Editing an antibody Fv against the Lck SH2 domain

The target is the SH2 domain of the human tyrosine-protein kinase Lck: WFFKNLSRKDAERQLLAPGNTHGSFLIRESESTAGSFSLSVRDFDQNQGEVVKHYKIRNLDNGGFYISPRITFPGLHELVRHYTNASDGLCTRLSRPC

The starting binder is an antibody Fv: VH: QVQLVQSGAEVKKPGSSVKVSCKASGYTFTNLEISWVRQAPGQGLEWIGGIIVGEDTTNYNAKFQGRVTITVDKSTTTAYMELSSLRSEDTAVYFCARDIEYDDEYGMDVWGQGTTVTVSS VL: DIQMTQSPSSLSASVGDRVTITCKASQSVIDFLAWYQQKPGKAPKFLIYAASNRASGVPDRFSGSGSGTDFTLTISSLQPEDFATYFCQQLYSYPLTFGQGTKLEIK

This is the structural model for those sequences.
């Protein structure tokens, strides 16, 4: 699920391609902030149809990660596991890596 | 279009309870959090609490110490806020709002129209 | 709880003026800071997110800045429709506290 050199627009293109479903996701490097990451998730909205939503993954000084400062993770695998089991404020649960 | 439509105004006596509804439409209800915020006459905004709808996880402002219960009915895409043991200080307009944390946005992007609750003898 | 303190509590200004409103957090909220506009009898309107980004449909004359504890909302050329009350809110930790508000009035 990790994409080192994928832009926001390319992430949208890949997630919207055939073979992906609602909850398909990837993690990519942020275009705007070096050393940080983004989570991109495919979802369905009854008004907008197929959509891709993006979340900034922030770094902790000690090497951990978070999307919401109210819950933190020691690594990206732990972050993915958490949001696979619960949407917990995201637009949908993570289901399939892109 | 995303909408939050609230129940109508309420007049209550001290010591009673009020339950305000917030009907959501135009988005997938279970994906996002609903927060409740109140505003007393001439005063600022006060966060009461919220619910992560998909998980039924609630968070409350400790100021409301066991007097508030936030629930959802997923089948009707409706959130509820019940405030018990009402006092005159609870007279306020009560808002529901959708809380977002995606597309690099953080905040309450869509608000209900507000429900006036008046507590008087 | 993180206290949010706005300054000033109220101000009077004329159409065309540059207006600055500040918001100070009692501890760092990084950039988890939003601004809202509220007109009398209406629900608040989402104005600025992540301290500095305009929400959809918000005019260019609105700008936000700051991080950590000190934040600023600026209106570069005040319009008649901008007379309202403005609130900041931190979204860093529960409870999600608001500033007390800044009422902007016609001079």
């Amino acid at each position: 699920w990790f994409f080192k050199n994928l832009s926001r627009k390319d992430a949208e293109r890949q997630l919207l391609a055939p073979g992906n479903t609602h909850g398909s996701f990837l993690i990519r490097e942020s275009e705007s902030t070096a050393g940080s990451f983004s989570l991109s998730v495919r979802d369905f909205d009854q008004n907008q149809g197929e959509v891709v939503k993006h979340y900034k993954i922030r770094n902790l000084d000690n090497g951990g990660f978070y999307i919401s400062p109210r819950i933190t993770f020691p690594g990206l695998h732990e972050l993915v596991r958490h949001y696979t089991n619960a949407s917990d404020g995201l637009c949908t649960r993570l289901s399939r890596p892109c | 279009q995303v909408q939050l439509v609230q129940s109508g105004a309420e007049v209550k006596k001290p010591g009673s309870s009020v339950k305000v509804s917030c009907k959501a439409s135009g988005y997938t209800f279970t994906n996002l959090e609903i927060s409740w915020v109140r505003q007393a006459p001439g005063q600022g905004l006060e966060w009461i609490g919220g619910i992560i709808v998909g998980e039924d996880t609630t968070n409350y402002n400790a100021k409301f110490q066991g007097r508030v219960t936030i629930t959802v009915d997923k089948s009707t895409t409706t959130a509820y806020m019940e405030l018990s043991s009402l006092r005159s200080e609870d007279t306020a307009v009560y808002f529901c709002a959708r809380d977002i944390e995606y597309d690099d946005e953080y905040g309450m992007d869509v608000w209900g129209q507000g429900t006036t609750v008046t507590v008087s003898s | 709880d993180i206290q949010m303190t706005q300054s000033p509590s109220s101000l009077s200004a004329s159409v065309g003026d540059r207006v600055t409103i500040t918001c100070k957090a009692s501890q760092s909220v990084i950039d988890f800071l939003a601004w809202y506009q509220q007109k009398p009898g209406k629900a608040p309107k989402f104005l600025i997110y992540a301290a500095s980004n305009r929400a959809s449909g918000v005019p260019d004359r609105f700008s936000g800045s700051g991080s950590g504890t000190d934040f600023t909302l600026t209106i570069s050329s005040l319009q008649p429709e901008d007379f309202a009350t403005y609130f900041c809110q931190q979204l860093y930790s529960y409870p999600l506290t608001f500033g007390q508000g800044t009422k902007l009035e016609i001079k």

Every structure and change in binding described here is a computational prediction, not an experimental observation.

The first step is L:V29->I in CDR-L1. (H: and L: mark the binder's heavy and light chains, target residues have no prefix, and each chain is numbered sequentially.) The starting design cannot be placed reliably on the target, so the valine has no known partners. Predicted affinity is about the same, and the start remains the reference, the best design so far on which each step builds. Isoleucine adds just one carbon, and the pose stays uncertain.

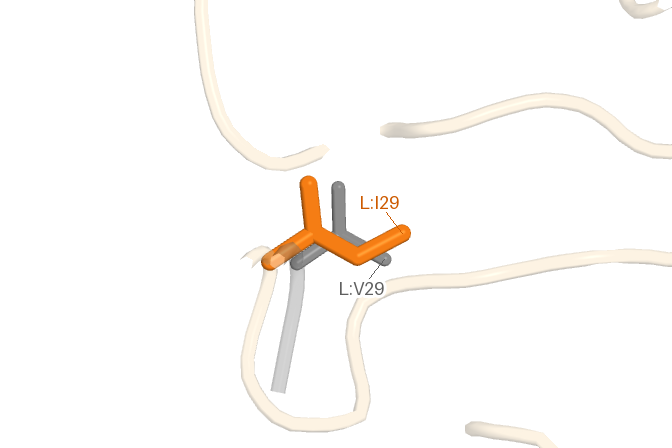
L:V29->I has no target residue near enough to draw; close-ups show the old side chain in gray, the new in orange and target residues in blue. The close-ups each come from a single predicted structure, whose polar contacts are dashed; the text counts only contacts that most of the models share.

Next, L:Y92->W enlarges an aromatic residue in CDR-L3 whose contacts are also unknown. The variant is predicted to bind more weakly and is dropped. The bulkier ring may be hard to accommodate, though there is no dependable pose to confirm this.

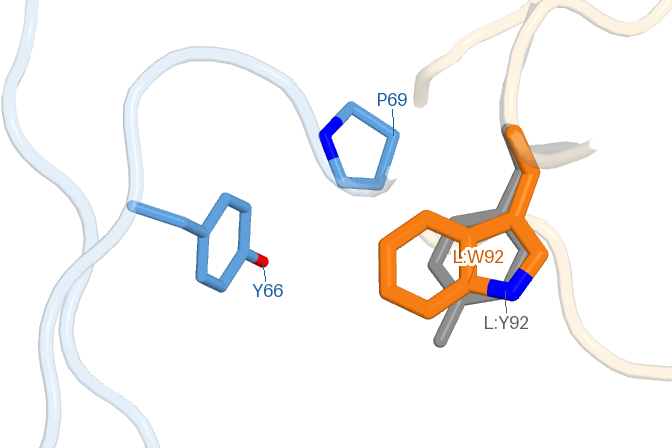
L:Y92->W with the target's Y66 and P69.

At the same position, L:Y92->M trades the ring for a flexible, nonpolar chain. Predicted affinity hardly moves, so tyrosine stays. With the pose still unsettled, the two substitutions suggest only that losing the ring is easier to tolerate than enlarging it.

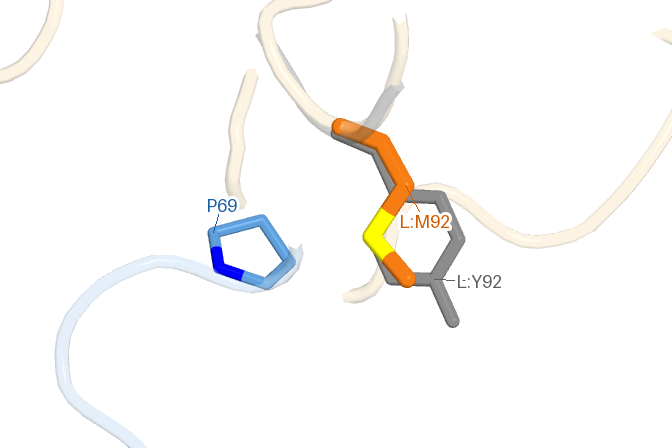
L:Y92->M with the target's P69.

The following step pairs H:Y27->H in CDR-H1 with L:F32->Y in CDR-L1, neither with assignable contacts. The result is a predicted loss, and both edits are discarded. Each makes a ring more polar, but their effects cannot be separated, and the binding geometry remains unclear.

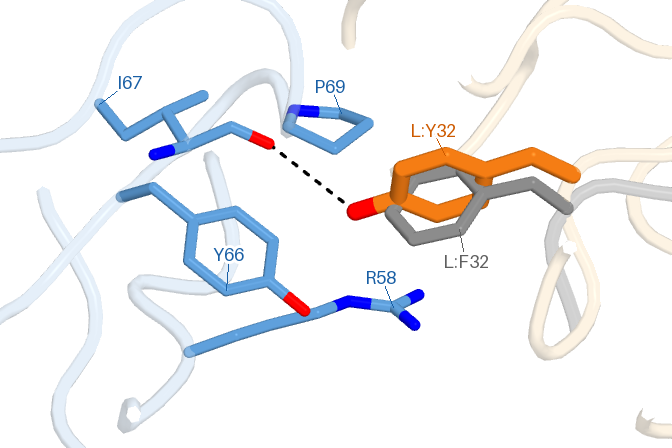
L:F32->Y with the target's R58, Y66, I67 and P69.

L:Y94->L replaces another CDR-L3 tyrosine of unknown contacts with a smaller, aliphatic residue. The variant is predicted to bind about as tightly as the reference, which stands. The ring seems dispensable in this poorly placed design, which says little about its value in a settled interface.

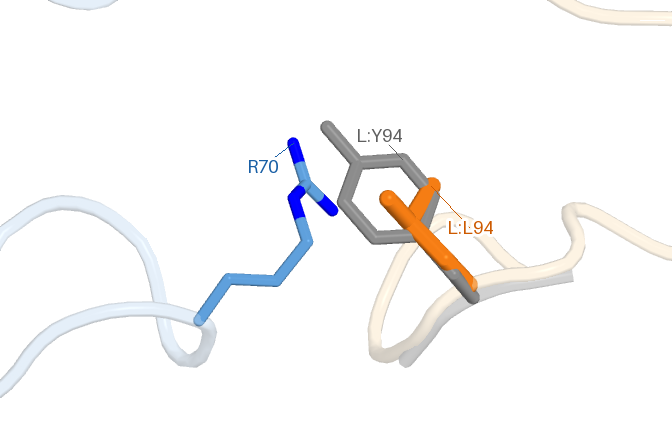
L:Y94->L with the target's R70.

In CDR-L1, L:D31->Q removes a negative charge whose partners are likewise undefined. Predicted affinity is lower, so aspartate is retained. The charge may be useful, but the modelled complex is too uncertain to show how.

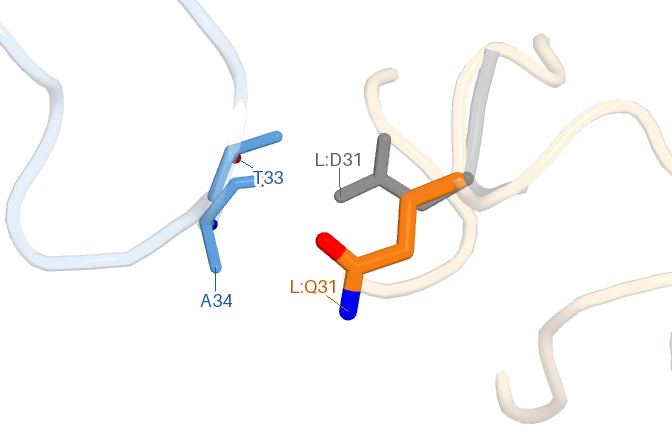
L:D31->Q with the target's T33 and A34, the old binder overlaid on the new pose.

L:L91->A cuts a CDR-L3 leucine, again without reliable contacts, down to a methyl group. This brings a predicted loss and is not kept. The leucine's bulk might support the loop, although no trustworthy pose backs that reading.

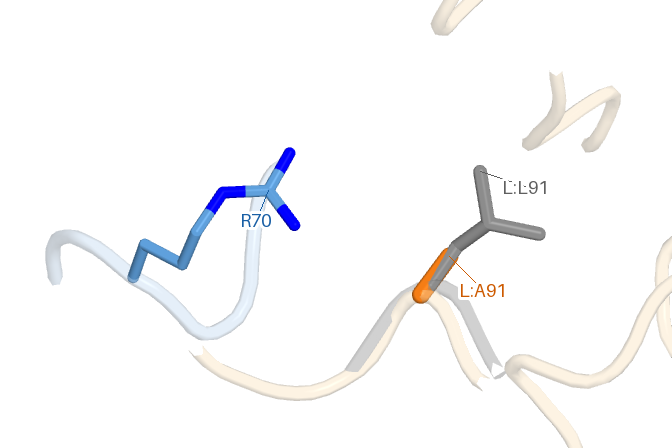
L:L91->A with the target's R70.

In CDR-H3, H:D103->N turns an aspartate with no established partners into its neutral amide. The variant is predicted to bind more tightly and becomes the reference. The complex now has a credible pose, in which H:N103 pairs backbone to backbone with the target's strand residue H54 and also hydrogen-bonds to that backbone through its side chain. Asparagine can donate a hydrogen bond where charged aspartate can only accept one, which probably suits an exposed strand edge.

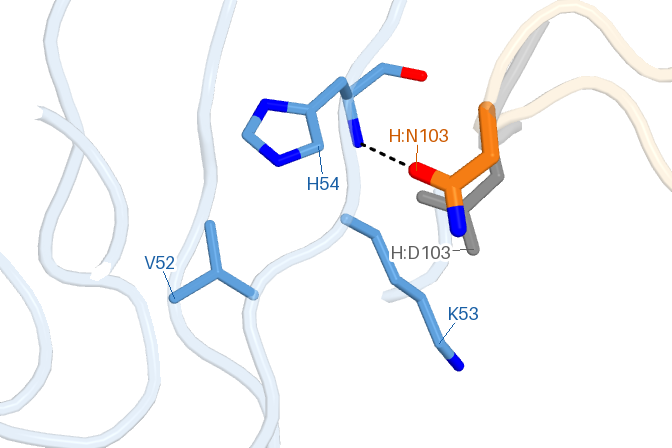
H:D103->N with the target's V52, K53 and H54.

The next step combines H:N103->D with L:L96->Y in CDR-L3. The asparagine holds the backbone of the target's H54, while the leucine only grazes the target's R70. Predicted affinity is far lower, and the reference is unchanged. The reliable pose disappears too. Losing the amide is the likely cause, given the previous step, but this pair alone cannot tell what the tyrosine contributes.

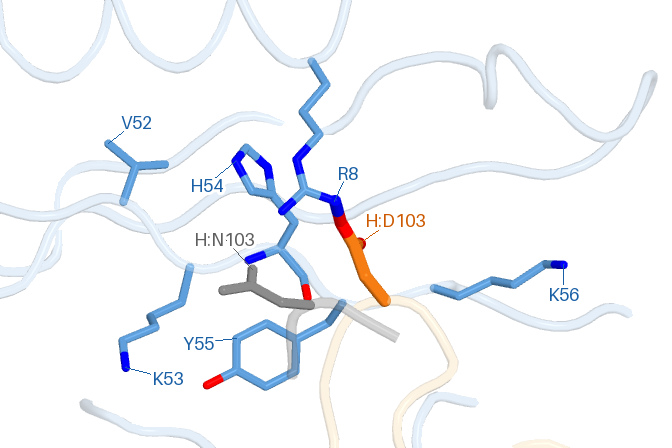
H:N103->D with the target's R8 and V52 through K56.

H:N31->S shortens a CDR-H1 residue that rests against the target's C91 and hydrogen-bonds to its backbone. There is a predicted gain, and serine is carried forward. It keeps both interactions, while elsewhere H:E55 gains a salt bridge to the target's R93 and H:E101 stops touching the target's S68. The smaller residue may let the loops settle differently, but its own contacts do not explain the gain.

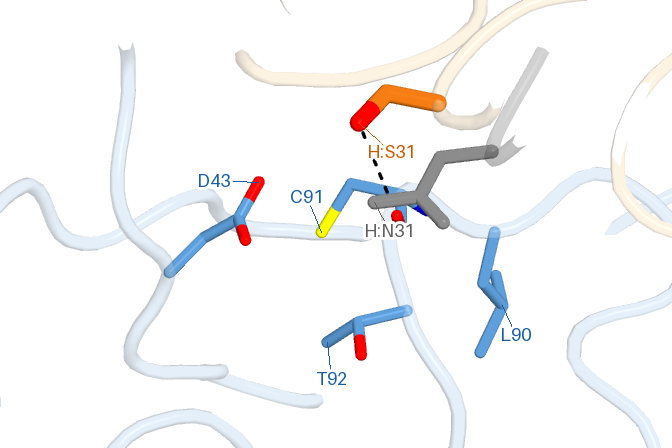
H:N31->S with the target's D43, L90, C91 and T92.

In CDR-H2, H:E55->D keeps the charge and shortens the reach. The glutamate lies against the target's A86, hydrogen-bonds to the side chain and backbone of S87, and forms the salt bridge with R93. Predicted affinity is slightly higher, making this the reference. Aspartate bonds to the target's S87 and the backbone of D88, giving up the salt bridge and sitting near D88's negative charge. A closer fit to this loop may just outweigh those electrostatic costs.

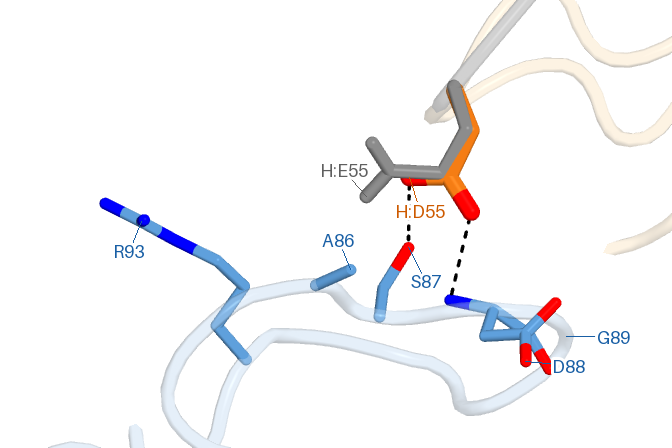
H:E55->D with the target's A86 through G89 and R93.

H:T57->K in CDR-H2 is then made together with L:L96->Y. The threonine has no lasting contact with the target, and the leucine brushes the target's R70. The pair gives a slight predicted gain, and both edits are kept. Lysine also finds no steady partner, and tyrosine stays at the fringe of R70. Elsewhere, H:D55 adds a hydrogen bond to the backbone of the target's S87, and the backbone of L:L91 loses one to R70. These shifts offer no clear explanation, and neither edit can take the credit alone.

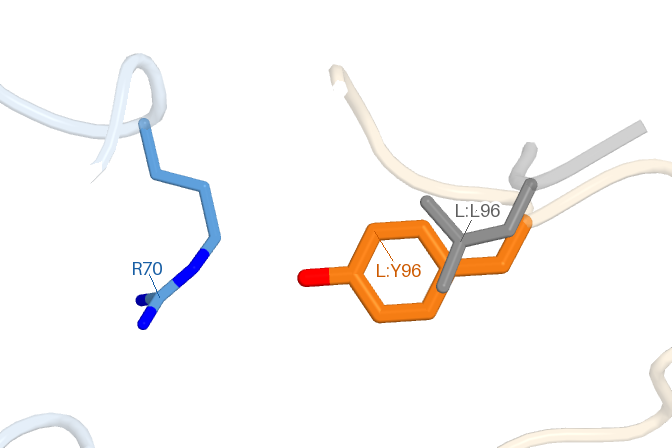
L:L96->Y with the target's R70.

Back in CDR-H3, H:E101->R and H:Y102->E change neighboring residues. The glutamate forms a salt bridge with the target's R70, and the tyrosine lies against the target's K53 and Y55. Predicted affinity is essentially unchanged, so neither edit is adopted. H:R101 now puts a positive charge beside R70, whereas H:E102 keeps the packing and adds a salt bridge to K53. H:S31 also loses a hydrogen bond to the target's D43. Favorable and unfavorable charge changes may cancel, though neither is tested separately.

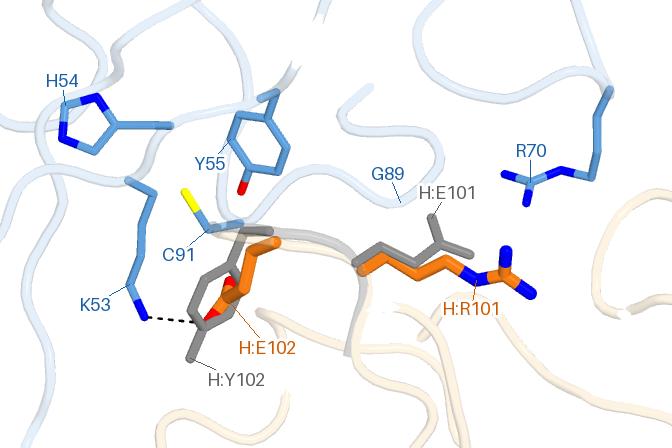
H:E101->R and H:Y102->E with target residues including K53, Y55 and R70.

H:D55->E lengthens the acid that, in the reference, touches the target's S87 and hydrogen-bonds to its side chain and to the backbones of S87 and D88. The variant is predicted to bind more weakly, so aspartate stays. Glutamate recovers its contacts with the target's A86 and R93 but loses the D88 backbone bond. H:K57 gains a salt bridge to D88 while approaching the like-charged R70, and H:S31 loses its bond to the target's D43. Both comparisons at this position suggest that fitting the loop matters more than adding salt bridges.

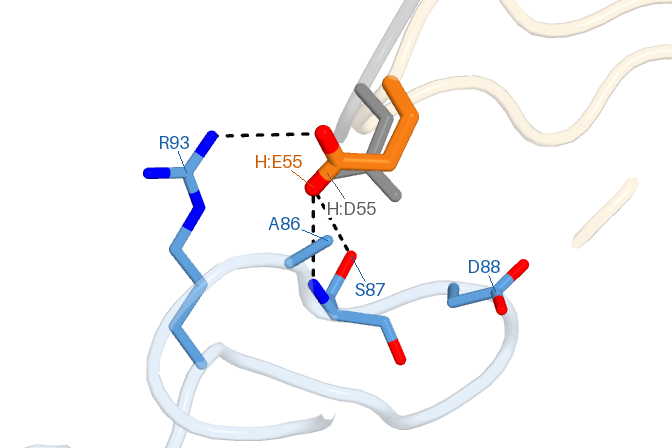
H:D55->E with the target's A86, S87, D88 and R93.

H:I52->L moves the branch point of a CDR-H2 side chain that sits against the target's D88. The variant is predicted to bind slightly more tightly and becomes the reference. Leucine touches the same residue, so the contacts do not account for the difference, which may reflect a subtle change in shape.

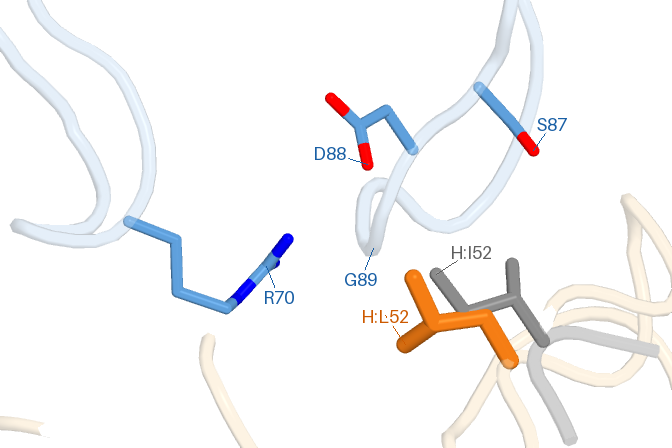
H:I52->L with the target's R70, S87, D88 and G89.

This last reference is the best design of the series, carrying H:N31->S, H:I52->L, H:E55->D, H:T57->K, H:D103->N and L:L96->Y. Its predicted affinity is far higher than that of the start, and its interface is modelled with moderate confidence.

Its sequence is: VH: QVQLVQSGAEVKKPGSSVKVSCKASGYTFTSLEISWVRQAPGQGLEWIGGILVGDDKTNYNAKFQGRVTITVDKSTTTAYMELSSLRSEDTAVYFCARDIEYNDEYGMDVWGQGTTVTVSS VL: DIQMTQSPSSLSASVGDRVTITCKASQSVIDFLAWYQQKPGKAPKFLIYAASNRASGVPDRFSGSGSGTDFTLTISSLQPEDFATYFCQQLYSYPYTFGQGTKLEIK

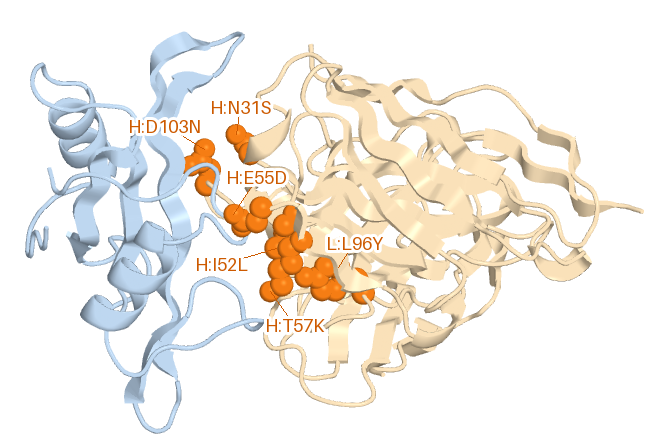
The final complex, with the target in pale blue, the binder in pale orange and side chains that differ from the start as orange spheres.

The predictions favor a binder whose CDR-H3 meets the backbone of the target's H54 with a neutral amide, H:N103, while H:Y102 lies against K53 and Y55. Around this anchor, acids pair with the target's arginines: H:E101 with R70, H:D104 with R8 and L:D31 with R58. Light-chain aromatics supply packing, with L:F32 against the target's R58, Y66 and P69, L:Y92 against P69 and L:Y94 against R70, although the two tyrosines are varied only before a reliable pose exists. H:G26, H:T28 and H:Y106 add hydrogen bonds that no step tests.

Along the target's loop from S87 to C91, the predictions prefer short polar side chains, H:S31 and H:D55, and lean slightly toward leucine in H:L52. They disfavor aspartate in place of H:N103 and the longer glutamate in place of H:D55, even though it offers a salt bridge. With less structural support, they also argue against enlarging L:Y92 to tryptophan, trimming L:L91 to alanine or exchanging L:D31 for glutamine.